# Designing a minibinder against a Knr4/Smi1-like domain-containing protein

The target is a Knr4/Smi1-like domain-containing protein.

Target sequence: MNYSQVEQFIKENVEDDDFTGRISIEKINEIQESLNVKLPESYKWFLKNYGAGGIYGVDILGHGKVSPRVVTVTENYRNHYGLIDGIVVIEYVDEFSYCLDTNKMEGGECPVILWENQEDYGRTVADNFLYFFMEELEESKENWEEDEDWEDEE

Starting binder sequence: NEKLKLLEEALMFLEIAKREVLKEDVSEDGDEGESLRERMRKKRRKINELEDVIDYFKREIEELRQQ

Predicted starting complex, target first:
């Protein structure tokens, strides 16, 4: 699995406003400085090309239209929910969050974990962001297609 | 002064809108084709968009108060 496969998947399925849009290397560096982390290459690729968002209901944090939302959310978790340094919140659903564990960076990538406010940091759901992102997109598309059974011709 | 008042009013309405979205009960079944997880994600996206603009307005207000 490589970036081109994910890019093609997105190109074939994206609608207007699904993503907030590309950001510069300078903004990516500002995010890293604000959080005092080094981000994995695949997540930097996502920021550089898409900013924030997703399709089929996937909603990855990054840089909003006007604010660096991944910074704001991660800092809020650190300040109010006890999130340790080095963990970056990239998606949240109600009571749990998916996070990058940059404390375990290897070869420019780090695992994605599930974190549940007071839960431990050992619940790995993906070895890197690119795999996590593609799995989220594929699973969400599959659910969307099942809802289209009504449109089967013939 | 006038710009500051407008920004403060806009922020107040945005915070109210965010509070109303947070009150939405996603556990109630509405559309059977939409999972609970999908409804939670939609609510999350609304909150994220509001917080994006809220954070921007807070920064603008702070800068104006320091001039």
């Amino acid at each position: 699995m490589n970036y081109s496969q994910v890019e093609q998947f997105i190109k074939e399925n994206v609608e207007d406003d699904d993503f907030t849009g590309r950001i510069s290397i300078e903004k990516i560096n500002e995010i890293q400085e604000s959080l005092n982390v080094k981000l994995p290459e695949s997540y930097k690729w996502f920021l550089k090309n898409y900013g924030a968002g997703g399709i089929y209901g996937v909603d990855i944090l990054g840089h909003g239209k006007v604010s660096p939302r991944v910074v704001t959310v991660t800092e809020n978790y650190r300040n109010h929910y006890g999130l340790i340094d080095g963990i970056v919140v990239i998606e949240y659903v109600d009571e749990f969050s998916y996070c990058l564990d940059t404390n375990k960076m290897e070869g420019g990538e780090c695992p994605v974990i599930l974190w549940e406010n007071q839960e431990d940091y050992g619940r790995t759901v993906a070895d890197n962001f690119l795999y996590f992102f593609m799995e989220e997109l594929e699973e969400s598309k599959e659910n969307w297609e099942e809802d289209e059974d009504w449109e089967d011709e013939e | 002064n006038e710009k500051l008042k407008l920004l403060e009013e806009a922020l107040m309405f945005l915070e109210i809108a965010k509070r109303e979205v947070l009150k939405e009960d996603v556990s109630e079944d509405g559309d059977e084709g939409e999972s609970l997880r999908e409804r939670m994600r939609k609510k999350r996206r609304k909150i994220n968009e509001l917080e994006d603009v809220i954070d921007y307005f807070k920064r603008e207000i702070e800068e104006l108060r320091q001039q």

Every structure and every effect on binding described here is a computed prediction, not a measurement.

Candidate 1. From what the model says, D55G likely diminishes binding relative to the starting design, which remains the baseline. Asp55, on the binder's second helix, forms a salt bridge with the target's Arg69. With glycine there, the binder cannot be placed reliably on the target. Glycine both removes the negative charge and tends to loosen a helix, so either effect could be responsible.

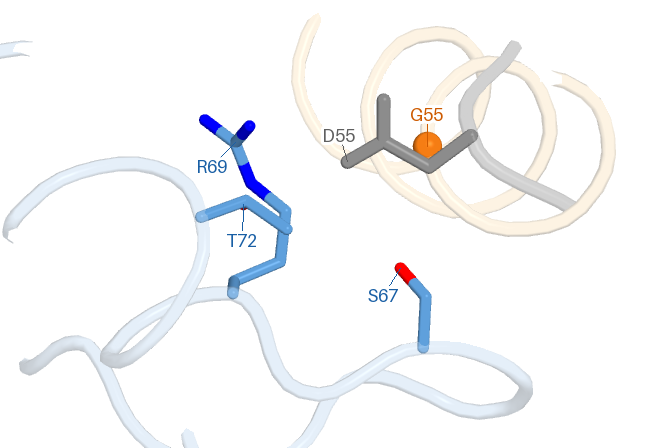
D55G beside target Ser67, Arg69 and Thr72, with the old side chain in gray, the new residue in orange and target residues in blue. These views use one predicted model apiece and draw its polar contacts as dashes; the text counts only contacts that most of the models share.

Candidate 2. Here N48Q with D55H lowers predicted binding, and both are dropped. On the second helix, binder Asn48 hydrogen-bonds to target Asp59 and Tyr92 and rests against the tyrosine, while binder Asp55 pairs with target Arg69. The mutant has no dependable bound structure. A mostly neutral histidine is probably a poor partner for arginine, although this pair does not separate the two mutations.

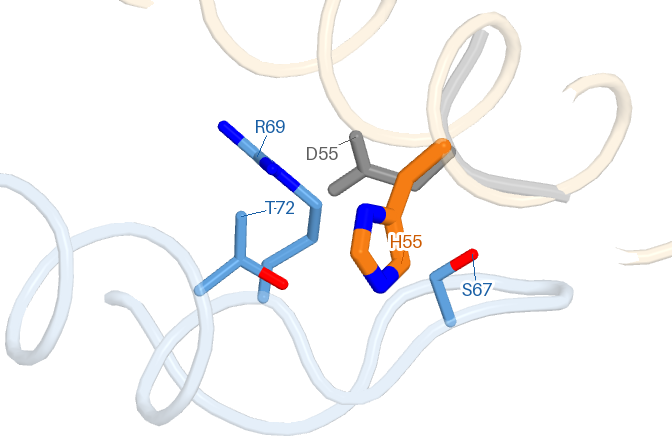
D55H near target Ser67, Arg69 and Thr72, with the candidate laid onto the earlier design's pose.

Candidate 3. When G33E is modeled, the complex is essentially unaffected, so the baseline stands. Gly33 lies in a binder loop and just grazes target Asp147, and glutamate finds no lasting partner there. Hydrogen bonds appear elsewhere, from binder Arg37 to the backbone of target Asn143 and from binder Arg59 to target Thr72, but bring no net benefit.

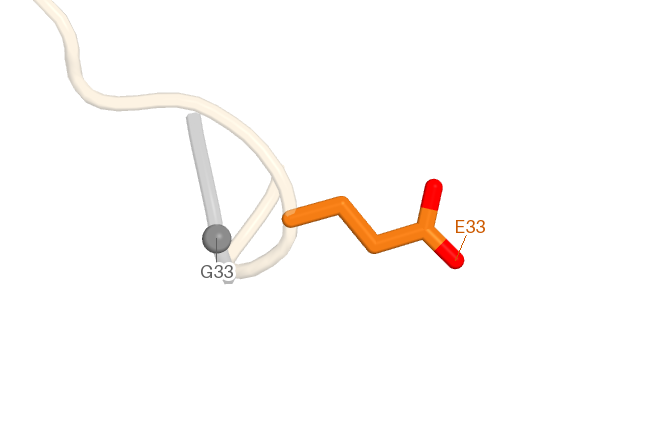
G33E, with the old binder laid onto the new pose and no target residue close enough to draw.

Candidate 4. The variant with R44Y and I47Q behaves in the prediction as a binder equivalent to the baseline, and is not kept. On the second helix, Arg44 lies against target Tyr92 and forms a salt bridge with target Asp94, whereas tyrosine only brushes the target's Asp59 and Tyr92. Binder Ile47 has a marginal contact with that same Tyr92, which glutamine loses. The Asp94 salt bridge seems dispensable at this stage.

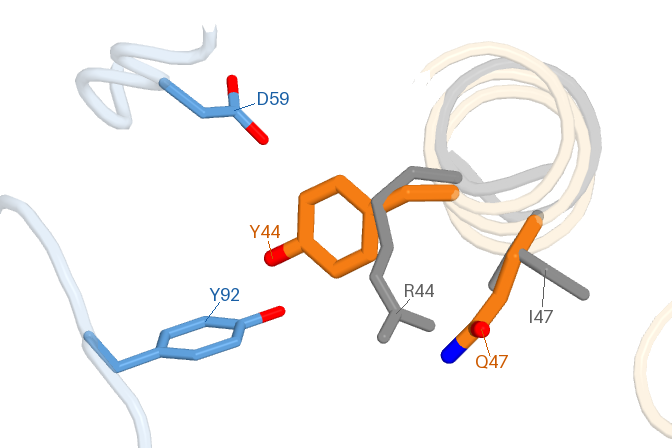
R44Y and I47Q near target Asp59 and Tyr92, with the old binder laid onto the new pose.

Candidate 5. According to the model, R41Y likely enhances binding, and it joins the baseline. Arg41, on the second helix, forms salt bridges with target Glu91 and Glu136 and a hydrogen bond to target Ser140. Tyrosine takes different partners, packing against the target's Gly57 and Trp144 and hydrogen-bonding to the backbone of its Gly54. Binder Arg44 also gains a hydrogen bond to the Gly57 backbone. Covering this glycine and tryptophan surface may be worth more than the old salt bridges, whose charges compete with water.

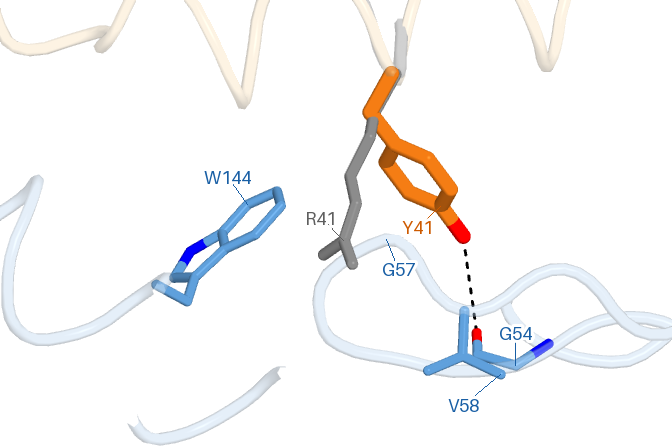
R41Y with target Gly54, Gly57, Val58 and Trp144, the old binder laid onto the new pose.

Candidate 6. Here S35T raises predicted binding and is carried forward. Ser35, in the binder loop, touches target Asp147, while threonine also reaches the target's Glu148 and Glu151. Threonine keeps the hydroxyl and adds a methyl group, which plausibly fills space along this acidic helix. The benefit may partly arise elsewhere: binder Arg44 gains a salt bridge with target Asp59, and binder Arg45 and Asp52 settle against target Asp18 and Val66, respectively. Binder Tyr56 loses its backbone hydrogen bond to target Ser67.

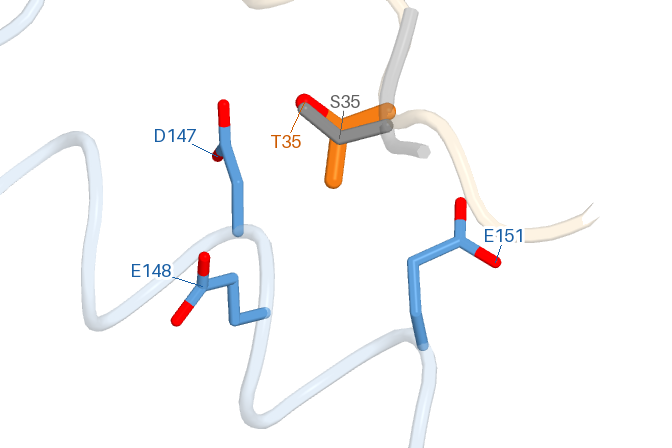
S35T beside target Asp147, Glu148 and Glu151.

Candidate 7. When D55L is modeled, the complex is strongly destabilized, so aspartate stays. In this baseline, binder Asp55 sits against target Arg69 and Thr72, making a salt bridge to the first and a hydrogen bond to the second. Leucine can make neither, and the model finds no convincing way to dock the mutant. Since leucine suits helices well, the missing polar interactions are the likelier cause.

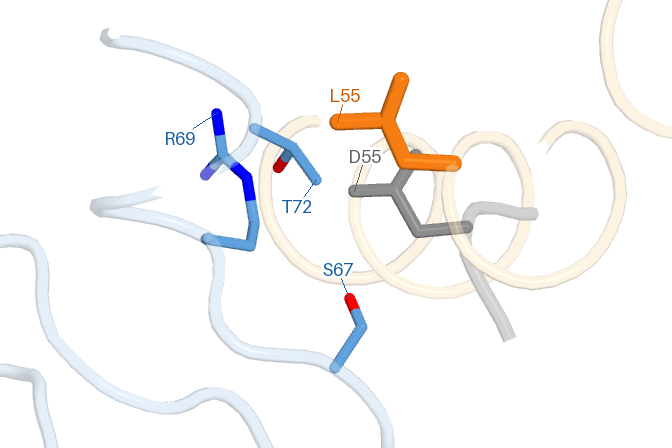
D55L beside target Ser67, Arg69 and Thr72.

Candidate 8. The variant with R44Y and R45F behaves in the model as a severely compromised binder and is discarded. Binder Arg44 pairs with target Asp59, and its helix neighbor Arg45 hydrogen-bonds to the target backbone at Asp17, Asp18 and Gly54. With both made aromatic, the binder's placement becomes uncertain. Removing positive charge beside acidic loops is probably costly. Tyrosine at 44 is tolerated in candidate 4, but its surroundings differ there, so R45F cannot take all the blame.

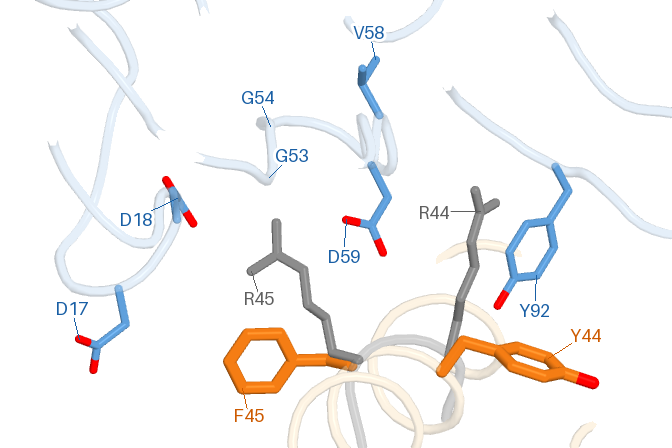
R44Y and R45F near target residues including Asp17, Asp18, Gly54 and Asp59, with the candidate laid onto the earlier design's pose.

Candidate 9. From what the model says, D52N likely diminishes binding greatly, and it is rejected. Asp52, on the second helix, nestles against the target's Gly64, Val66 and Arg69. It hydrogen-bonds to the target backbone at Lys65, Val66 and Ser67, and to the Ser67 side chain. Asparagine is nearly the same size, yet yields no trustworthy complex. The loop probably cradles the negative carboxylate with its backbone NH groups, an arrangement that a neutral amide would satisfy poorly.

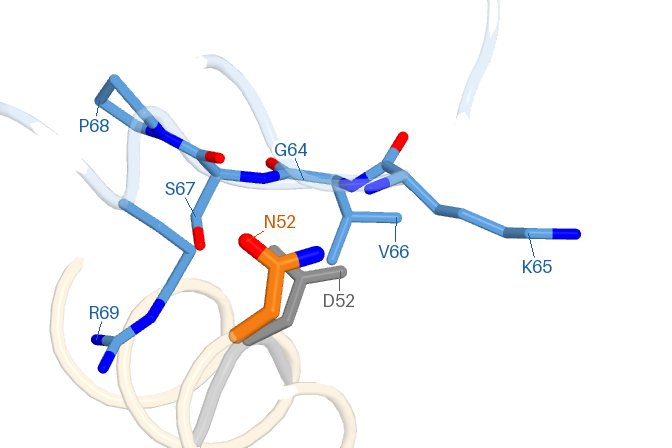
D52N beside target Gly64 through Arg69, with the candidate laid onto the earlier design's pose.

Candidate 10. Here R59K keeps predicted binding steady, and the baseline is unchanged. Arg59, farther along the second helix, leans on target Pro68, while the shorter lysine makes no persistent contact. That packing appears to contribute little.

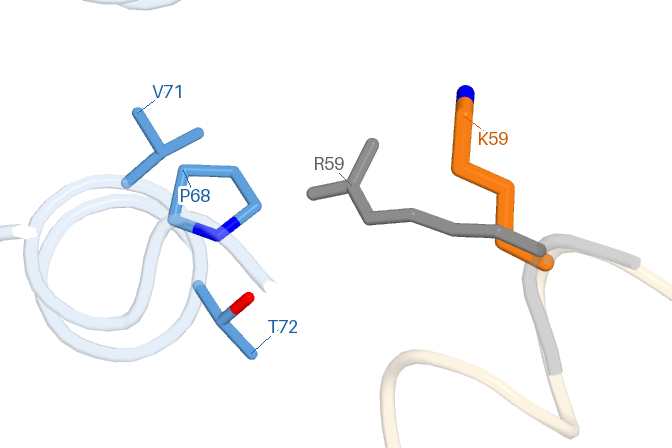
R59K near target Pro68, Val71 and Thr72.

Candidate 11. When R37W and D52G are modeled together, the complex is greatly destabilized, and neither is kept. Arg37, early in the second helix, lies across the target's Asn143, Trp144 and Asp147 and forms a salt bridge with the last. Tryptophan lacks that charge, and glycine at binder position 52 deletes the side chain that holds the target's Lys65 to Ser67 backbone. No clear binding mode emerges. Given candidate 9, losing Asp52 could suffice, leaving the effect of R37W unknown.

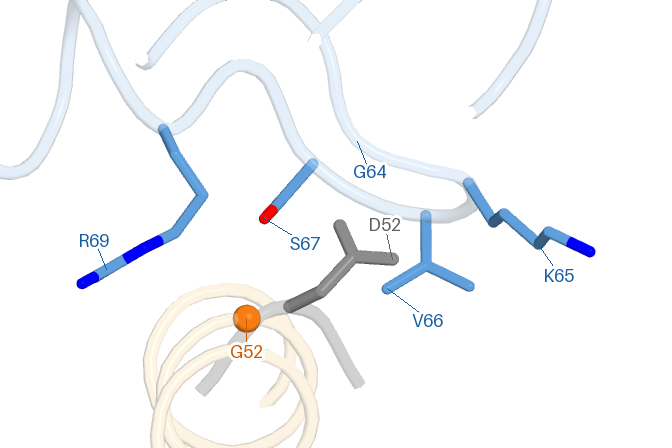
D52G beside target Gly64, Lys65, Val66, Ser67 and Arg69.

Candidate 12. Variant V53A is predicted to bind about as well as the baseline and is set aside. At this second-helix position, valine and alanine both merely skim target Val66, so there is presumably little packing to lose. Nearby, binder Tyr56 regains its backbone hydrogen bond to target Ser67, while binder Asp52 loses a hydrogen bond to that serine.

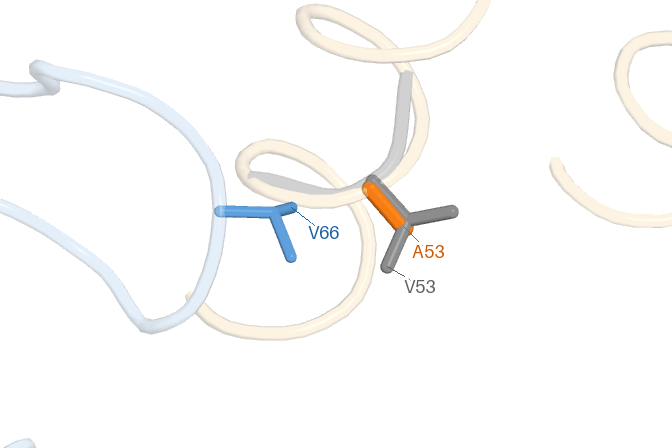
V53A beside target Val66.

Candidate 13. By the model's account, E51D with V53Y likely enhances binding, and both enter the baseline. Glu51, on the second helix, forms a salt bridge with target Arg69, which the shorter aspartate hardly reaches. Tyrosine at binder position 53 packs against target Val66, where valine only skims it, although binder Asp52 gives up its own packing there. The larger ring covering a hydrophobic side chain is an appealing explanation, but neither mutation is tested alone.

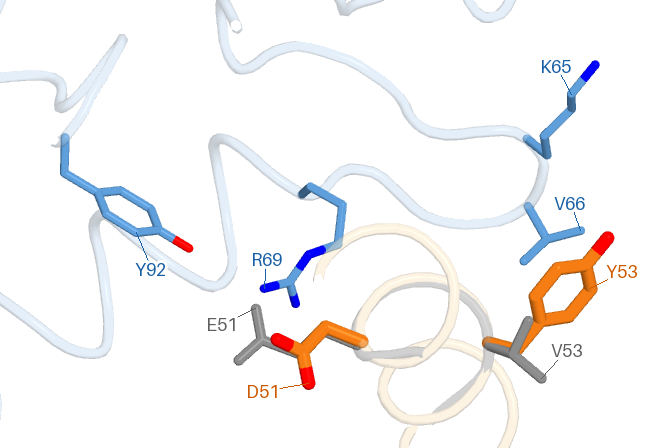
E51D and V53Y with target Lys65, Val66, Arg69 and Tyr92.

Candidate 14. Here D52N with R59Y sharply lowers predicted binding, so the baseline holds. Binder Asp52 still grips the target loop from Lys65 to Ser67, and binder Arg59 touches target Pro68 and hydrogen-bonds to target Thr72. The mutant's position is too uncertain to read new contacts. The result echoes D52N alone, suggesting that neither the newer baseline nor tyrosine at 59 makes up for the carboxylate.

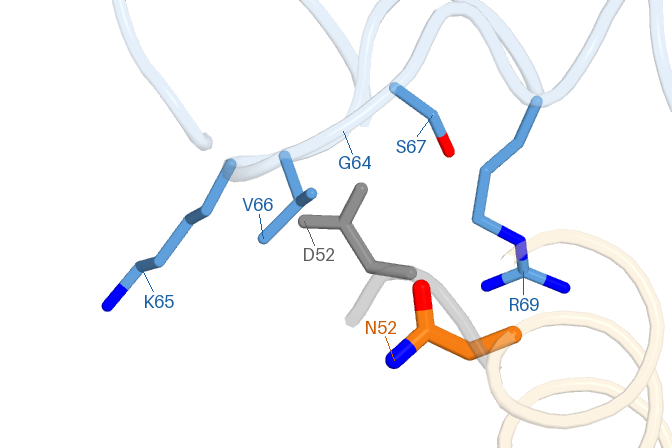
D52N with target Gly64, Lys65, Val66, Ser67 and Arg69.

Candidate 15. When N48Q is modeled alone, the complex is about as stable as before, and asparagine stays. Binder Asn48 hydrogen-bonds to target Asp59, whereas the longer glutamine bonds to target Tyr92. Binder Arg45 also loses its packing with target Asp18 and its bond to the target's Gly54 backbone. Either amide seems acceptable, which points toward D55H as the trouble in candidate 2, though the baseline has since changed.

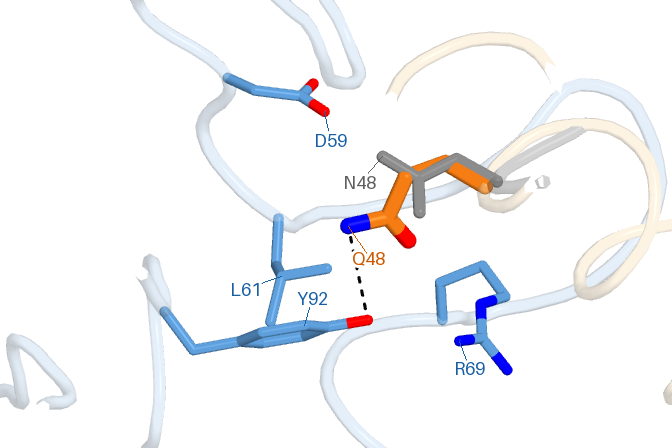
N48Q among target Asp59, Leu61, Arg69 and Tyr92.

Candidate 16. The variant with Y41M and R45I behaves as a much weaker binder in the prediction and is dropped. Methionine preserves binder Tyr41's packing against target Gly57 and Trp144, but not its hydrogen bonds to the target backbone at Gly54 and Val58. Binder Arg45 bonds to the backbone of target Asp17, Asp18 and Gly54 and forms a salt bridge with target Asp59, whereas isoleucine only grazes Asp59. A new contact between binder Arg59 and target Ser67 does not compensate. A nonpolar residue facing these acidic loops is a plausible cause, though both mutations remove polar contacts.

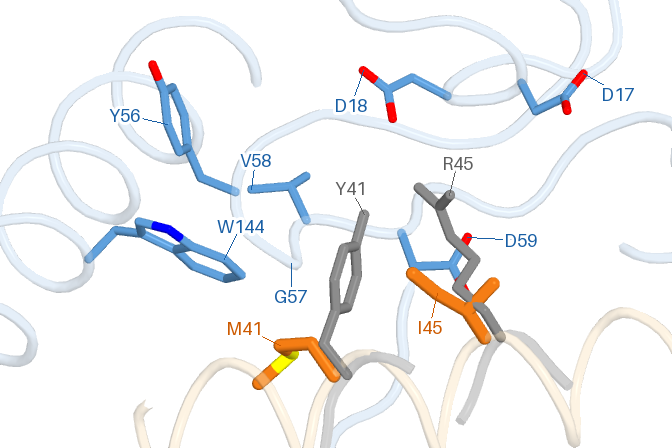
Y41M and R45I with target residues including Asp17, Asp18, Gly57, Asp59 and Trp144.

Candidate 17. From what the model says, Y41V with R45K likely enhances binding, and the pair becomes the baseline. Valine also gives up the tyrosine's hydrogen bonds while staying against target Gly57 and Trp144, so those bonds appear unnecessary. Lysine trades the arginine's contacts for a salt bridge with target Asp18. Elsewhere, binder Arg44 and Asp52 gain packing with target Asp59 and Val66, respectively, and binder Thr35 loses it with target Glu148. Comparison with candidate 16 suggests that positive charge at 45 matters, but the contacts do not show which mutation brings the gain.

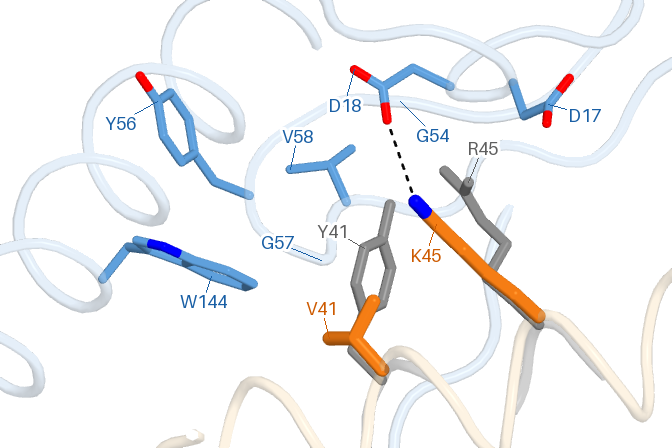
Y41V and R45K with target residues including Asp18, Gly54, Gly57, Val58 and Trp144.

Candidate 18. Here R37K with D55W lowers predicted binding steeply, and both are rejected. Lysine at binder position 37 still touches target Trp144 but loses the arginine's contact with target Asn143 and its salt bridge with target Asp147. Tryptophan at 55 spreads over the target's Ser67, Pro68 and Thr72, but forfeits the aspartate's hydrogen bonds and its salt bridge with target Arg69. Binder Asp51 picks up that arginine, while binder Val41 slips off target Trp144. Added bulk seems a poor substitute for the lost polar contacts, though the cost cannot be divided between the mutations.

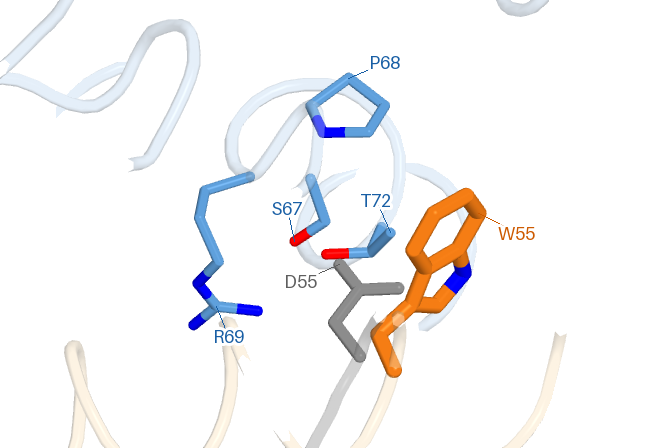
D55W beside target Ser67, Pro68, Arg69 and Thr72.

Candidate 19. When D55S is modeled, the complex is destabilized, so the baseline is retained. Binder Asp55 hydrogen-bonds to target Ser67 and Thr72 and pairs with target Arg69, while serine makes only glancing contact with them. Binder Arg59 also loses its hydrogen bond to Thr72. Being small and polar is apparently not enough here, and the position seems to need aspartate's charge and reach.

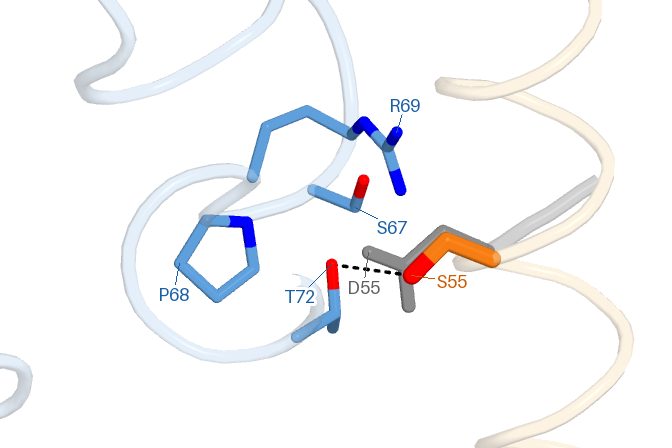
D55S beside target Ser67, Pro68, Arg69 and Thr72.

The best design overall is candidate 17, which is predicted to bind far better than the start. Relative to the starting sequence, it carries S35T, R41V, R45K, E51D and V53Y.

Final binder sequence: NEKLKLLEEALMFLEIAKREVLKEDVSEDGDEGETLRERMVKKRKKINELDDYIDYFKREIEELRQQ

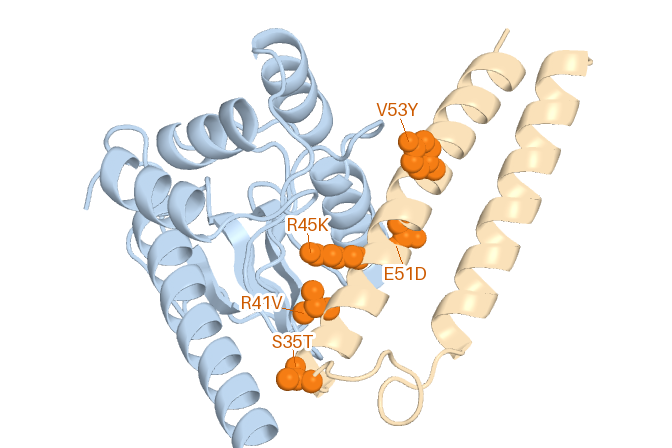
The whole final complex, with the target in pale blue, the binder in pale orange and side chains that differ from the start as orange spheres.

The predictions favor a binder whose second helix presents aspartates at 52 and 55 to the target's Gly64 to Thr72 stretch. Asp52 holds the loop backbone, and Asp55 pairs with target Arg69 while hydrogen-bonding to target Ser67 and Thr72. Beside them, binder Tyr53 and Tyr56 cover target Val66. Earlier in the helix, the favored designs have an uncharged side chain at 41, valine or tyrosine, against target Gly57 and Trp144. Positive residues surround it, with binder Arg37, Arg44 and Lys45 meeting target Asp147, Asp59 and Asp18, respectively. In the binder loop, threonine at 35 is preferred over serine against target Asp147 and Glu151.

Above all, the predictions argue against replacing binder Asp52 or Asp55, even with similar polar residues. They also disfavor nonpolar residues at 45 and the loss of Arg37, although that evidence comes only from paired mutations. The substitutions tried at binder positions 33 and 47, along with N48Q and R59K, make little predicted difference.